Researcher: The target is an antitoxin Xre/MbcA/ParS-like toxin-binding domain-containing protein from Geothermobacter hydrogeniphilus: MPDCHSALPDIDLHDVESRCRLAKMIMRLFDHWRLPVRDQAVLLGLSPKSGTTIARYRAGRPFADRQDLLGRAGHLLGIHQALRSIFPHNIELAYRWVSQPNKQFGNTAPIEIMKQGYEGLLRIRRHLELEAP

The starting design is this antibody Fv: VH: EVQLVESGGGLVQPGGSLRLSCAASGFTLIFYLIHWVRQAPGKGLEWVASIPPDFGDISYADSVKGRFTISADTSKNTAYLQMNSLRAEDTAVYYCARPINVLNVRDLDYWGQGTLVTVSS VL: DIQMTQSPSSLSASVGDRVTITCRASQSISNYLAWYQQKPGKAPKLLIYSASKLQSGVPSRFSGSRSGTDFTLTISSLQPEDFATYYCQQSGDIDDFIFTFGQGTKVEIK

Predicted starting complex, target first:
């Protein structure tokens, strides 16, 4: 998977301060996407019952230095980056896109595909990168 | 190669307006916090304002609040500083600057060449 | 508001001298302090960040240290190209986007 971290190239994620900042960015993205806590947890590869862990990240705990978690965070930012390229003048449309039922996905909201696992995140990211100008 | 190029400086009368541009190349603005820093002739550096990433809040120095407005156009990869109600003390070279990376928002590694704003009768 | 008191305002030194510049923060700022070099007519250049980390491409004669709220930039052996003005900068906590620069220290080569 040579391009897993394209939104975060050449950043030393062993650095704790960097992982604190990354967690904050992801929590704010989840707020803008208006996601319930269960969906936030699932997108990070956690049990949907991991509300305590989500609350700790929101309170300032760094993401754990785990490849799966950091890779998912990178793909979530990559999805937002692609949406901003598609909707450069309407950030609210970019934020709402993941929850809007979409004919290209059988009238399923893209968030439901993203929640299927790491490969679901990759599928949505690559779809958006092909759509981006 | 990362570059920042400021433009839009010039001579303006007190009470006038100018719009500065910070054109970025070699990276995209979406996740980077861009800072405006000014330097009056013969004086030190003064932070002015920060252009938010998509997830951050706009910040202004007290000396410019209510008079300056920042914005960005991601389709042009350009940040803007709209300066209204200009005063003599706003006379300075204005720099835009970018931090080391998207997760280090405080240490300003890349700077433009600066654009001179002169506020004089 | 955090005040940064930088000293001295200026100094003169000879090539080869050890030069020390200090900044004092009015309250704790952790390690969130950077040092910049600025030559006349040029934009500032980042030397040191996080109090003591040397930026890529910066000569090893530059170093930074912290003792409480006192921060020090040291040039171990001054070179002719080090003639410049030096600024410290605080940025507070990770979420604090309000930056304060010290007043600057002009270093002149004798």
């Amino acid at each position: 998977m040579p391009d897993c971290h394209s939104a975060l190239p050449d950043i030393d994620l062993h650095d704790v301060e960097s992982r604190c900042r990354l967690a904050k960015m992801i929590m704010r993205l989840f707020d803008h996407w208006r996601l319930p806590v269960r969906d936030q947890a699932v997108l990070l590869g956690l049990s949907p019952k991991s509300g305590t862990t989500i609350a700790r990240y929101r309170a300032g705990r760094p993401f754990a230095d785990r490849q799966d978690l950091l890779g998912r965070a990178g793909h979530l930012l990559g999805i937002h980056q692609a949406l901003r390229s598609i909707f450069p003048h309407n950030i609210e449309l970019a934020y709402r896109w993941v929850s809007q039922p979409n004919k290209q996905f059988g009238n399923t909201a893209p968030i439901e595909i993203m929640k299927q696992g790491y490969e679901g995140l990759l599928r949505i990211r690559r779809h958006l990168e092909l759509e981006a100008p | 190669e990362v570059q920042l190029v400021e433009s839009g400086g010039g001579l303006v009368q007190p009470g006038g307006s100018l719009r500065l541009s910070c054109a970025a190349s070699g990276f995209t603005l979406i996740f980077y916090l861009i800072h405006w820093v000014r330097q009056a002739p013969g004086k030190g550096l003064e932070w002015v304002a920060s252009i938010p990433p998509d997830f951050g809040d706009i910040s202004y120095a007290d000396s410019v609040k209510g008079r300056f407005t920042i914005s960005a156009d991601t389709s042009k990869n350009t940040a803007y500083l709209q300066m209204n109600s200009l005063r003599a003390e706003d006379t300075a070279v204005y720099y835009c600057a970018r931090p080391i990376n998207v997760l280090n928002v405080r240490d300003l590694d890349y700077w433009g060449q600066g654009t001179l704003v002169t506020v004089s009768s | 508001d955090i005040q940064m008191t930088q000293s001295p305002s200026s100094l003169s030194a000879s090539v080869g001298d050890r030069v020390t510049i200090t900044c004092r923060a009015s309250q704790s700022i952790s390690n969130y302090l950077a040092w910049y070099q600025q030559k006349p007519g040029k934009a500032p250049k980042l030397l040191i960040y996080s109090a003591s980390k040397l930026q890529s491409g910066v000569p090893s004669r530059f170093s930074g240290s912290r003792s409480g709220t006192d921060f020090t930039l040291t040039i171990s052996s001054l070179q002719p190209e080090d003639f410049a003005t030096y600024y410290c900068q605080q940025s507070g906590d990770i979420d604090d986007f309000i930056f304060t620069f010290g007043q600057g220290t002009k270093v002149e080569i004798k």

How does it sit?

Modeller: All structures and outcomes here are computed predictions, not measurements. Numbering is sequential along each chain; antibody residues are marked heavy or light, and unmarked residues are the target's.

The antibody covers a largely helical face. Heavy F31 in CDR-H1 rests on M25, L77, H80 and Q81. In CDR-H2, heavy D54 hydrogen-bonds to H80 and pairs with R84, while heavy F55 lies against M25, R28 and their neighbours. In CDR-H3, heavy N101 touches I11, and heavy L103 nestles among L8, I11, S18, R21 and L22. Heavy R106 and light Y32 engage E17, and light D95 pairs with K24.

Researcher: What does heavy I30V + heavy V102Y + light D96N do?

Modeller: It ranks higher and becomes the working design. Heavy V102 only grazed the target, whereas tyrosine lies against L8, I11, M25 and L77. Covering that hydrophobic patch may help, though no edit is isolated. Heavy V30 keeps R84 but loses Q81, light 96 makes no lasting contact either way, and light D95 releases K24.

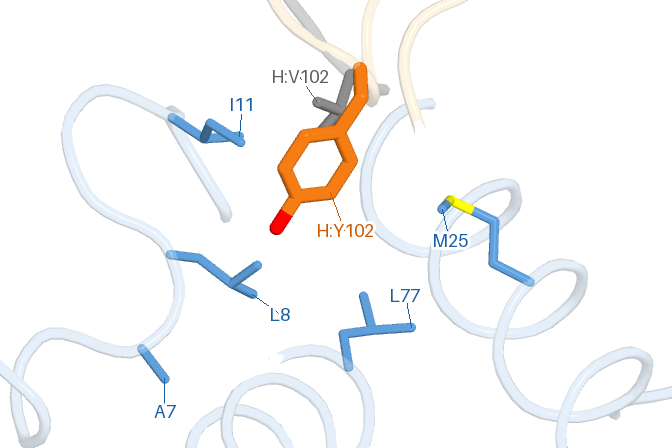
Heavy V102Y near L8, I11, M25 and L77, with the old side chain gray, the new one orange and target residues blue. In every panel, a dashed line is a polar contact in that particular model; the text counts only contacts that most of the models share.

Researcher: And heavy N101D + heavy Y102N?

Modeller: That is a far poorer predicted binder, with no reliable placement. Asparagine probably cannot replace the ring's hydrophobic contacts, and the new aspartate may be unwelcome beside I11 and the acidic D10.

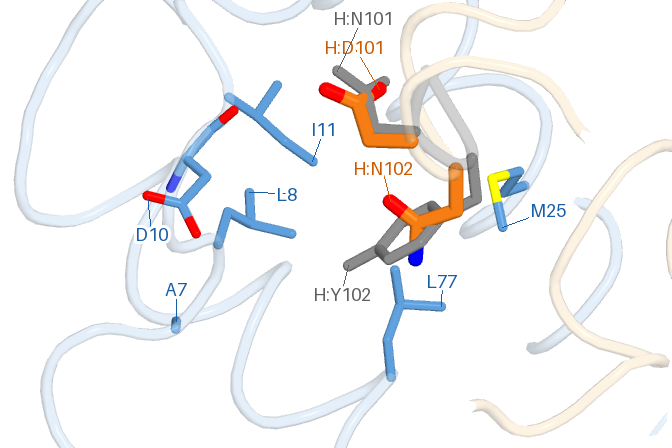
Heavy Y102N + heavy N101D, overlaid on the earlier pose near D10, I11, M25 and L77.

Researcher: What about heavy F31L + heavy L103R + light F97I?

Modeller: It underperforms badly in silico, and its pose is uncertain. Arginine would bring positive charge beside R21, into the mostly nonpolar site heavy L103 occupied. That is a plausible cause, but the variant also removes the ring on M25 and H80, and light F97's faint touch on R21.

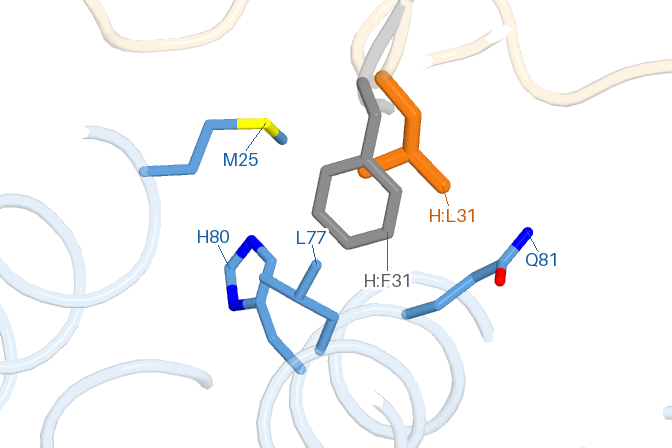
Heavy F31L, overlaid on the earlier pose near M25, L77, H80 and Q81.

Researcher: How does heavy Y102V + light Y32L fare?

Modeller: It is far inferior by the score. Valine again only skims the hydrophobic patch, while leucine in CDR-L1 loses the tyrosine's hydrogen bond and close contact with E17. Either loss could matter.

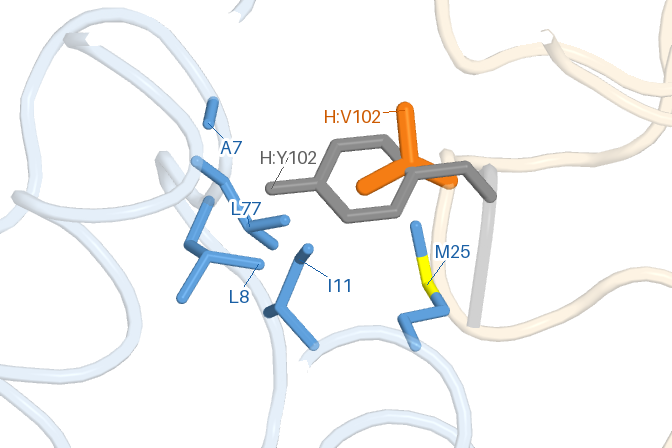
Heavy Y102V beside L8, I11, M25 and L77.

Researcher: And heavy Y102D + light I94D?

Modeller: This ranks much lower, without a dependable pose. One carboxylate would face the hydrophobic patch, and the other, in CDR-L3, would approach the acidic E17. Both look chemically mismatched.

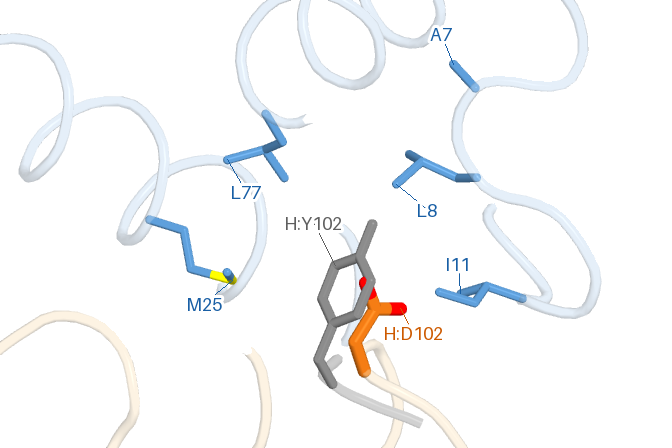
Heavy Y102D, overlaid on the earlier pose near L8, I11, M25 and L77.

Researcher: What happens with heavy F55Y + light I94Q?

Modeller: The pair is predicted to diminish binding. Tyrosine keeps M25 and R28 but loses L29, H32 and H80, perhaps because its hydroxyl fits poorly. Light Q94 gains hydrogen bonds to R21 and K24, yet the variant still falls short.

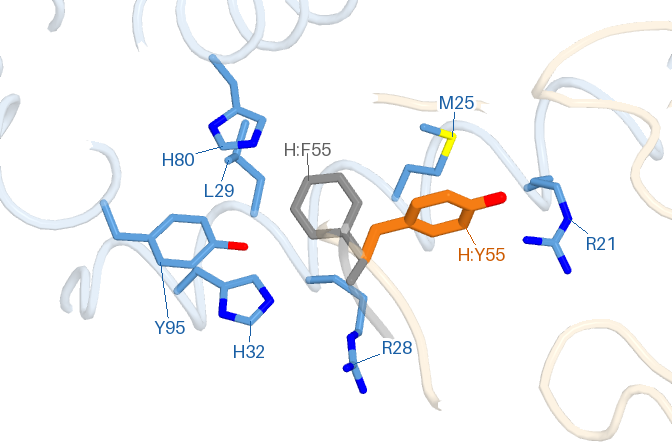
Heavy F55Y among M25, R28, L29, H32 and H80.

Researcher: And heavy P52D + heavy D109A?

Modeller: It outperforms the working design in silico and replaces it. Proline had no stable contact, whereas aspartate forms a salt bridge from CDR-H2 to R21. That charge pairing is the likelier contributor, since heavy 109 stays off the target. Heavy F31 also trades M25 for R84.

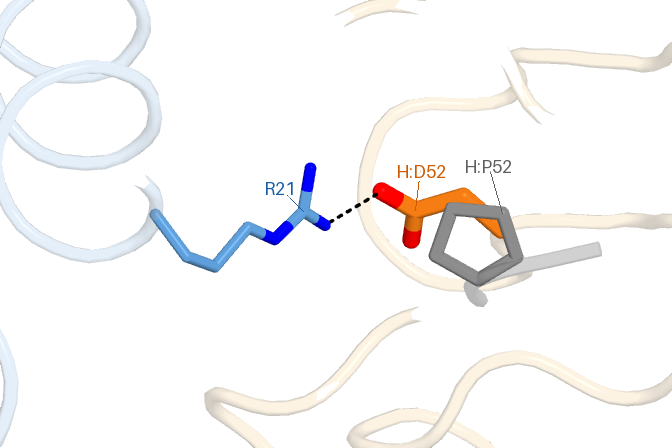
Heavy P52D beside R21.

Researcher: What about heavy D54Y + heavy N101F?

Modeller: It is much inferior by the score, and the antibody shifts. Heavy Y54 spreads over M25, L77, H80 and Q81, but the salt bridges from heavy 54 to R84 and heavy D52 to R21 disappear. Heavy F101 loses the asparagine's hold on I11. The added bulk may displace the loops.

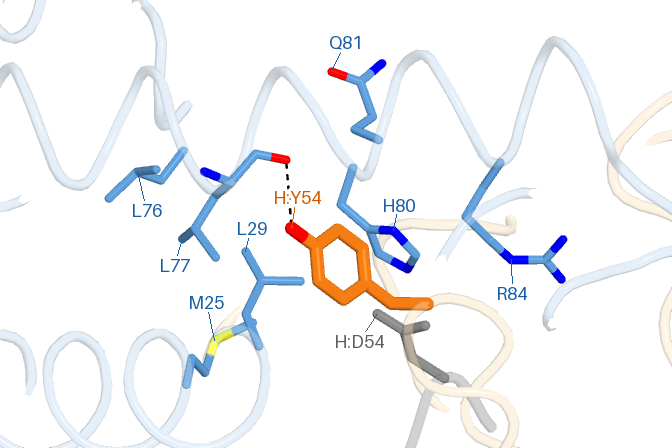
Heavy D54Y among M25, L77, H80, Q81 and R84.

Researcher: How does heavy F55L + heavy Y102V do?

Modeller: This is a better predicted binder, so both edits enter the working design. Leucine gives up H32 and H80 but fits against K24, M25 and R28, keeping the backbone hydrogen bond to R28. Heavy V102 leaves the hydrophobic patch and bonds to R21 through its backbone. Light K53 gains a salt bridge to D12, while heavy D54 loses its bridge to R84. The tyrosine is therefore dispensable here, suggesting that valine's earlier setback involved light Y32L or the different surrounding residues.

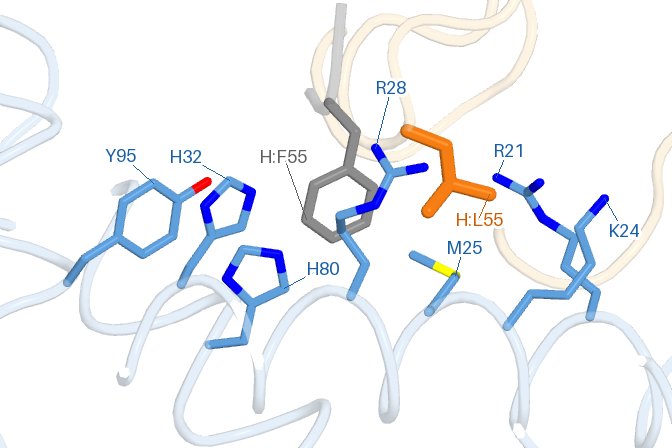
Heavy F55L among K24, M25, R28, H32 and H80.

Researcher: And heavy G56E + heavy L103A + light D95M?

Modeller: It ranks far lower, with no trustworthy pose. Alanine would leave much of heavy L103's site empty, and methionine cannot keep light D95's restored salt bridge to K24. Glutamate might suit nearby R28, but losing glycine could strain the loop.

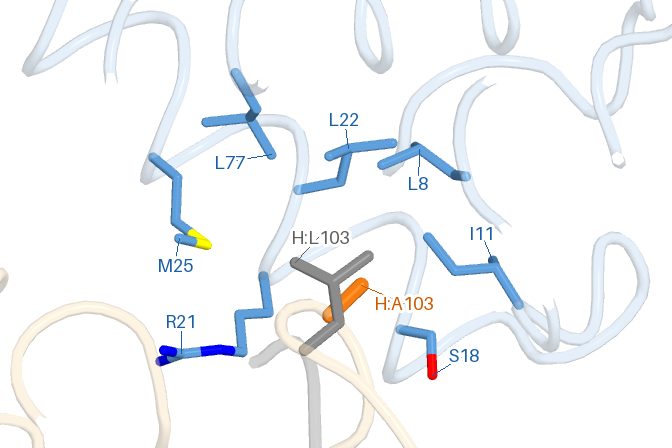
Heavy L103A near I11, S18, R21 and L22.

Researcher: What about heavy G56R + light I94L?

Modeller: The two designs rank about level, so the working design stays. Arginine brings like charge near R28, while leucine gains contact with E17. These effects may cancel, or both may be small.

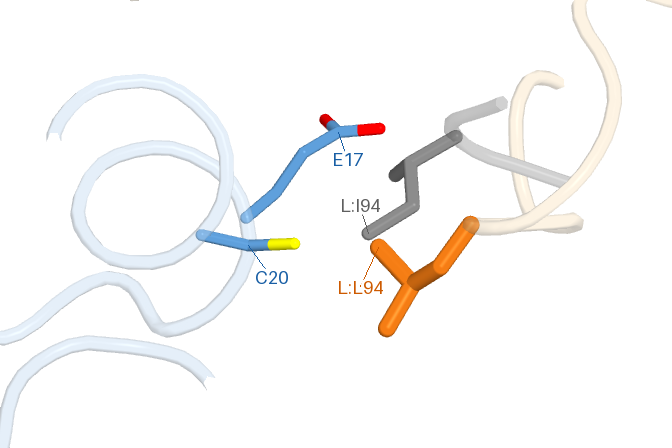
Light I94L near E17 and C20.

Researcher: And heavy D54G + heavy N101G?

Modeller: They are predicted to diminish binding sharply, and the placement becomes uncertain. Glycines remove the side chains that met H80 and I11, and may also loosen both loops.

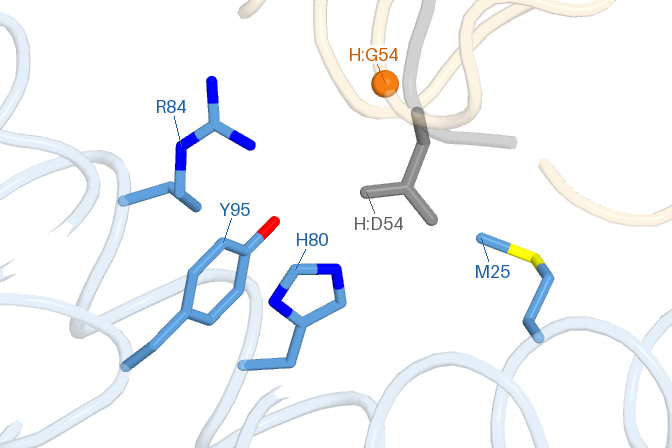
Heavy D54G, overlaid on the earlier pose near H80 and R84.

Researcher: How about heavy L55V + heavy V105E?

Modeller: It underperforms severely in silico, with no convincing pose. The shorter valine may not span K24, M25 and R28. Glutamate replaces a nonpolar contact with R21, so an acid near that arginine does not guarantee a gain.

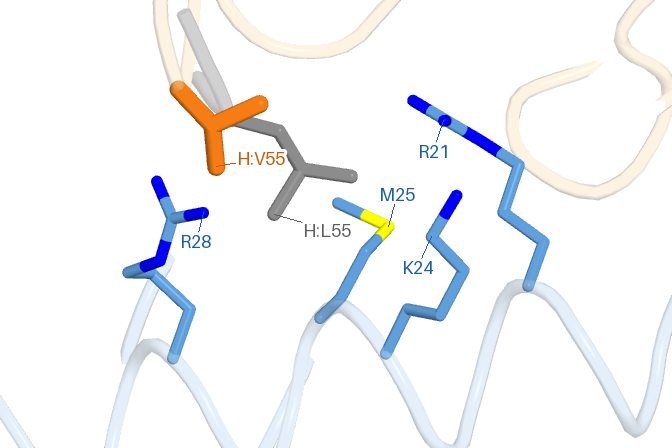
Heavy L55V, overlaid on the earlier pose near K24, M25 and R28.

Researcher: And heavy L33M + heavy P53D?

Modeller: That ranks lower. Methionine merely brushes R21, as leucine did, and aspartate only just reaches R84. Heavy D54 regains R84 while heavy F31 loses H80. These contacts do not clearly explain the drop.

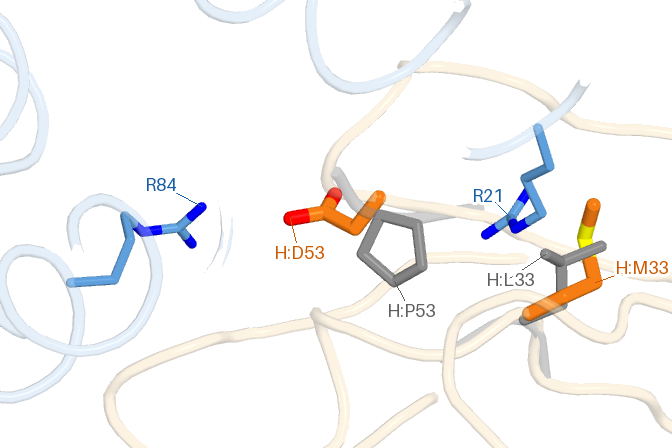
Heavy L33M + heavy P53D near R21 and R84.

Researcher: What does heavy F31L + heavy N101S do?

Modeller: It gives a poorer predicted binder. Leucine retains H80 and Q81 but loses R84, whereas serine still touches I11. The missing ring is the more visible loss, though either edit could contribute.

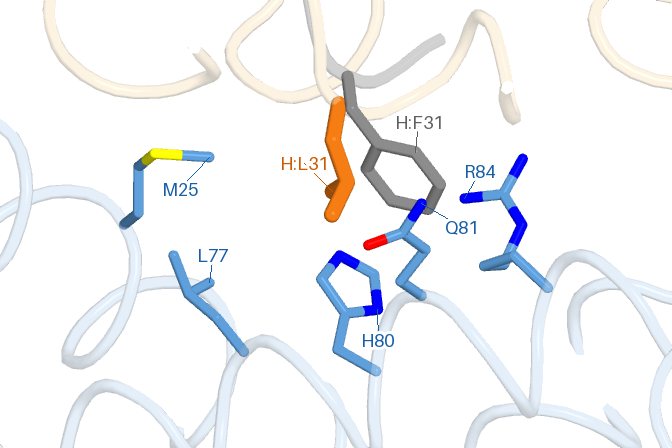
Heavy F31L beside H80, Q81 and R84.

Researcher: And heavy L103T + light I94R?

Modeller: It is markedly inferior by the score. Threonine keeps the same neighbours, and arginine touches E17 without a salt bridge, so the contacts alone do not explain it. A smaller, more polar side chain may fill heavy L103's site less well.

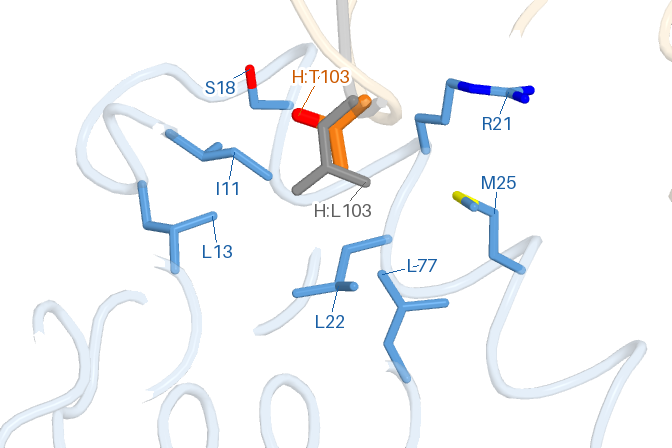
Heavy L103T among I11, S18, R21 and L22.

Researcher: What about heavy T28S + heavy F31L + heavy L55Y?

Modeller: This variant underperforms in silico. Heavy 28 remains peripheral, and heavy L31 exchanges H80 and R84 for M25. Tyrosine reaches H32 and bonds to M25's backbone, but loses K24 and the backbone bond to R28. Heavy V102's bond to R21 also disappears.

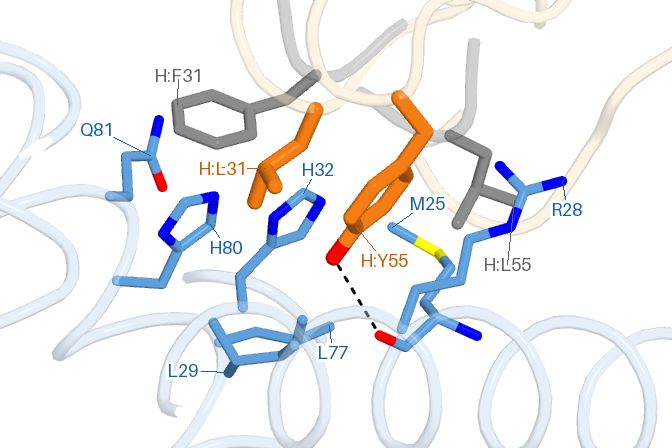
Heavy F31L + heavy L55Y near M25, R28, H32, H80 and Q81.

Researcher: Which design comes out best overall?

Modeller: The one carrying heavy I30V + heavy P52D + heavy F55L + heavy D109A + light D96N, with heavy 102 back at valine. It ranks far above the start and has a confidently predicted interface: VH: EVQLVESGGGLVQPGGSLRLSCAASGFTLVFYLIHWVRQAPGKGLEWVASIDPDLGDISYADSVKGRFTISADTSKNTAYLQMNSLRAEDTAVYYCARPINVLNVRDLAYWGQGTLVTVSS VL: DIQMTQSPSSLSASVGDRVTITCRASQSISNYLAWYQQKPGKAPKLLIYSASKLQSGVPSRFSGSRSGTDFTLTISSLQPEDFATYYCQQSGDIDNFIFTFGQGTKVEIK

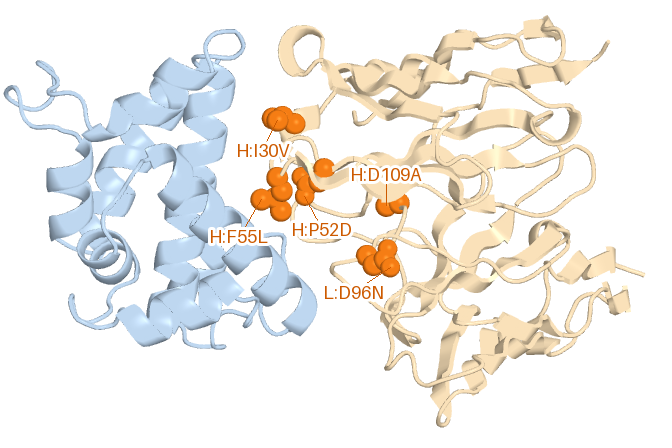
The final complex, with the target pale blue, the antibody pale orange and side chains that differ from the start as orange spheres.

Researcher: So what does this target want from a binder?

Modeller: The predictions favor well-fitted nonpolar contacts flanked by complementary charges. The nonpolar contacts come from leucine at heavy 103 against I11 and L22, leucine at heavy 55 along K24, M25 and R28, phenylalanine at heavy 31 over H80, Q81 and R84, and valine at heavy 105 on R21. Around them, heavy D52 pairs with R21, heavy D54 bonds to H80, and heavy N101 touches I11. Light D95 meets K24, light K53 meets D12, and heavy R106 and light Y32 engage E17.

Heavy 102 accepts valine or tyrosine depending on context. The predictions discourage aspartate or asparagine there, a smaller or charged residue at heavy 103, leucine at heavy 31, tyrosine or valine at heavy 55, and glycines or aromatic rings at heavy 54 and heavy 101. Because edits always come in groups, these preferences remain inferences.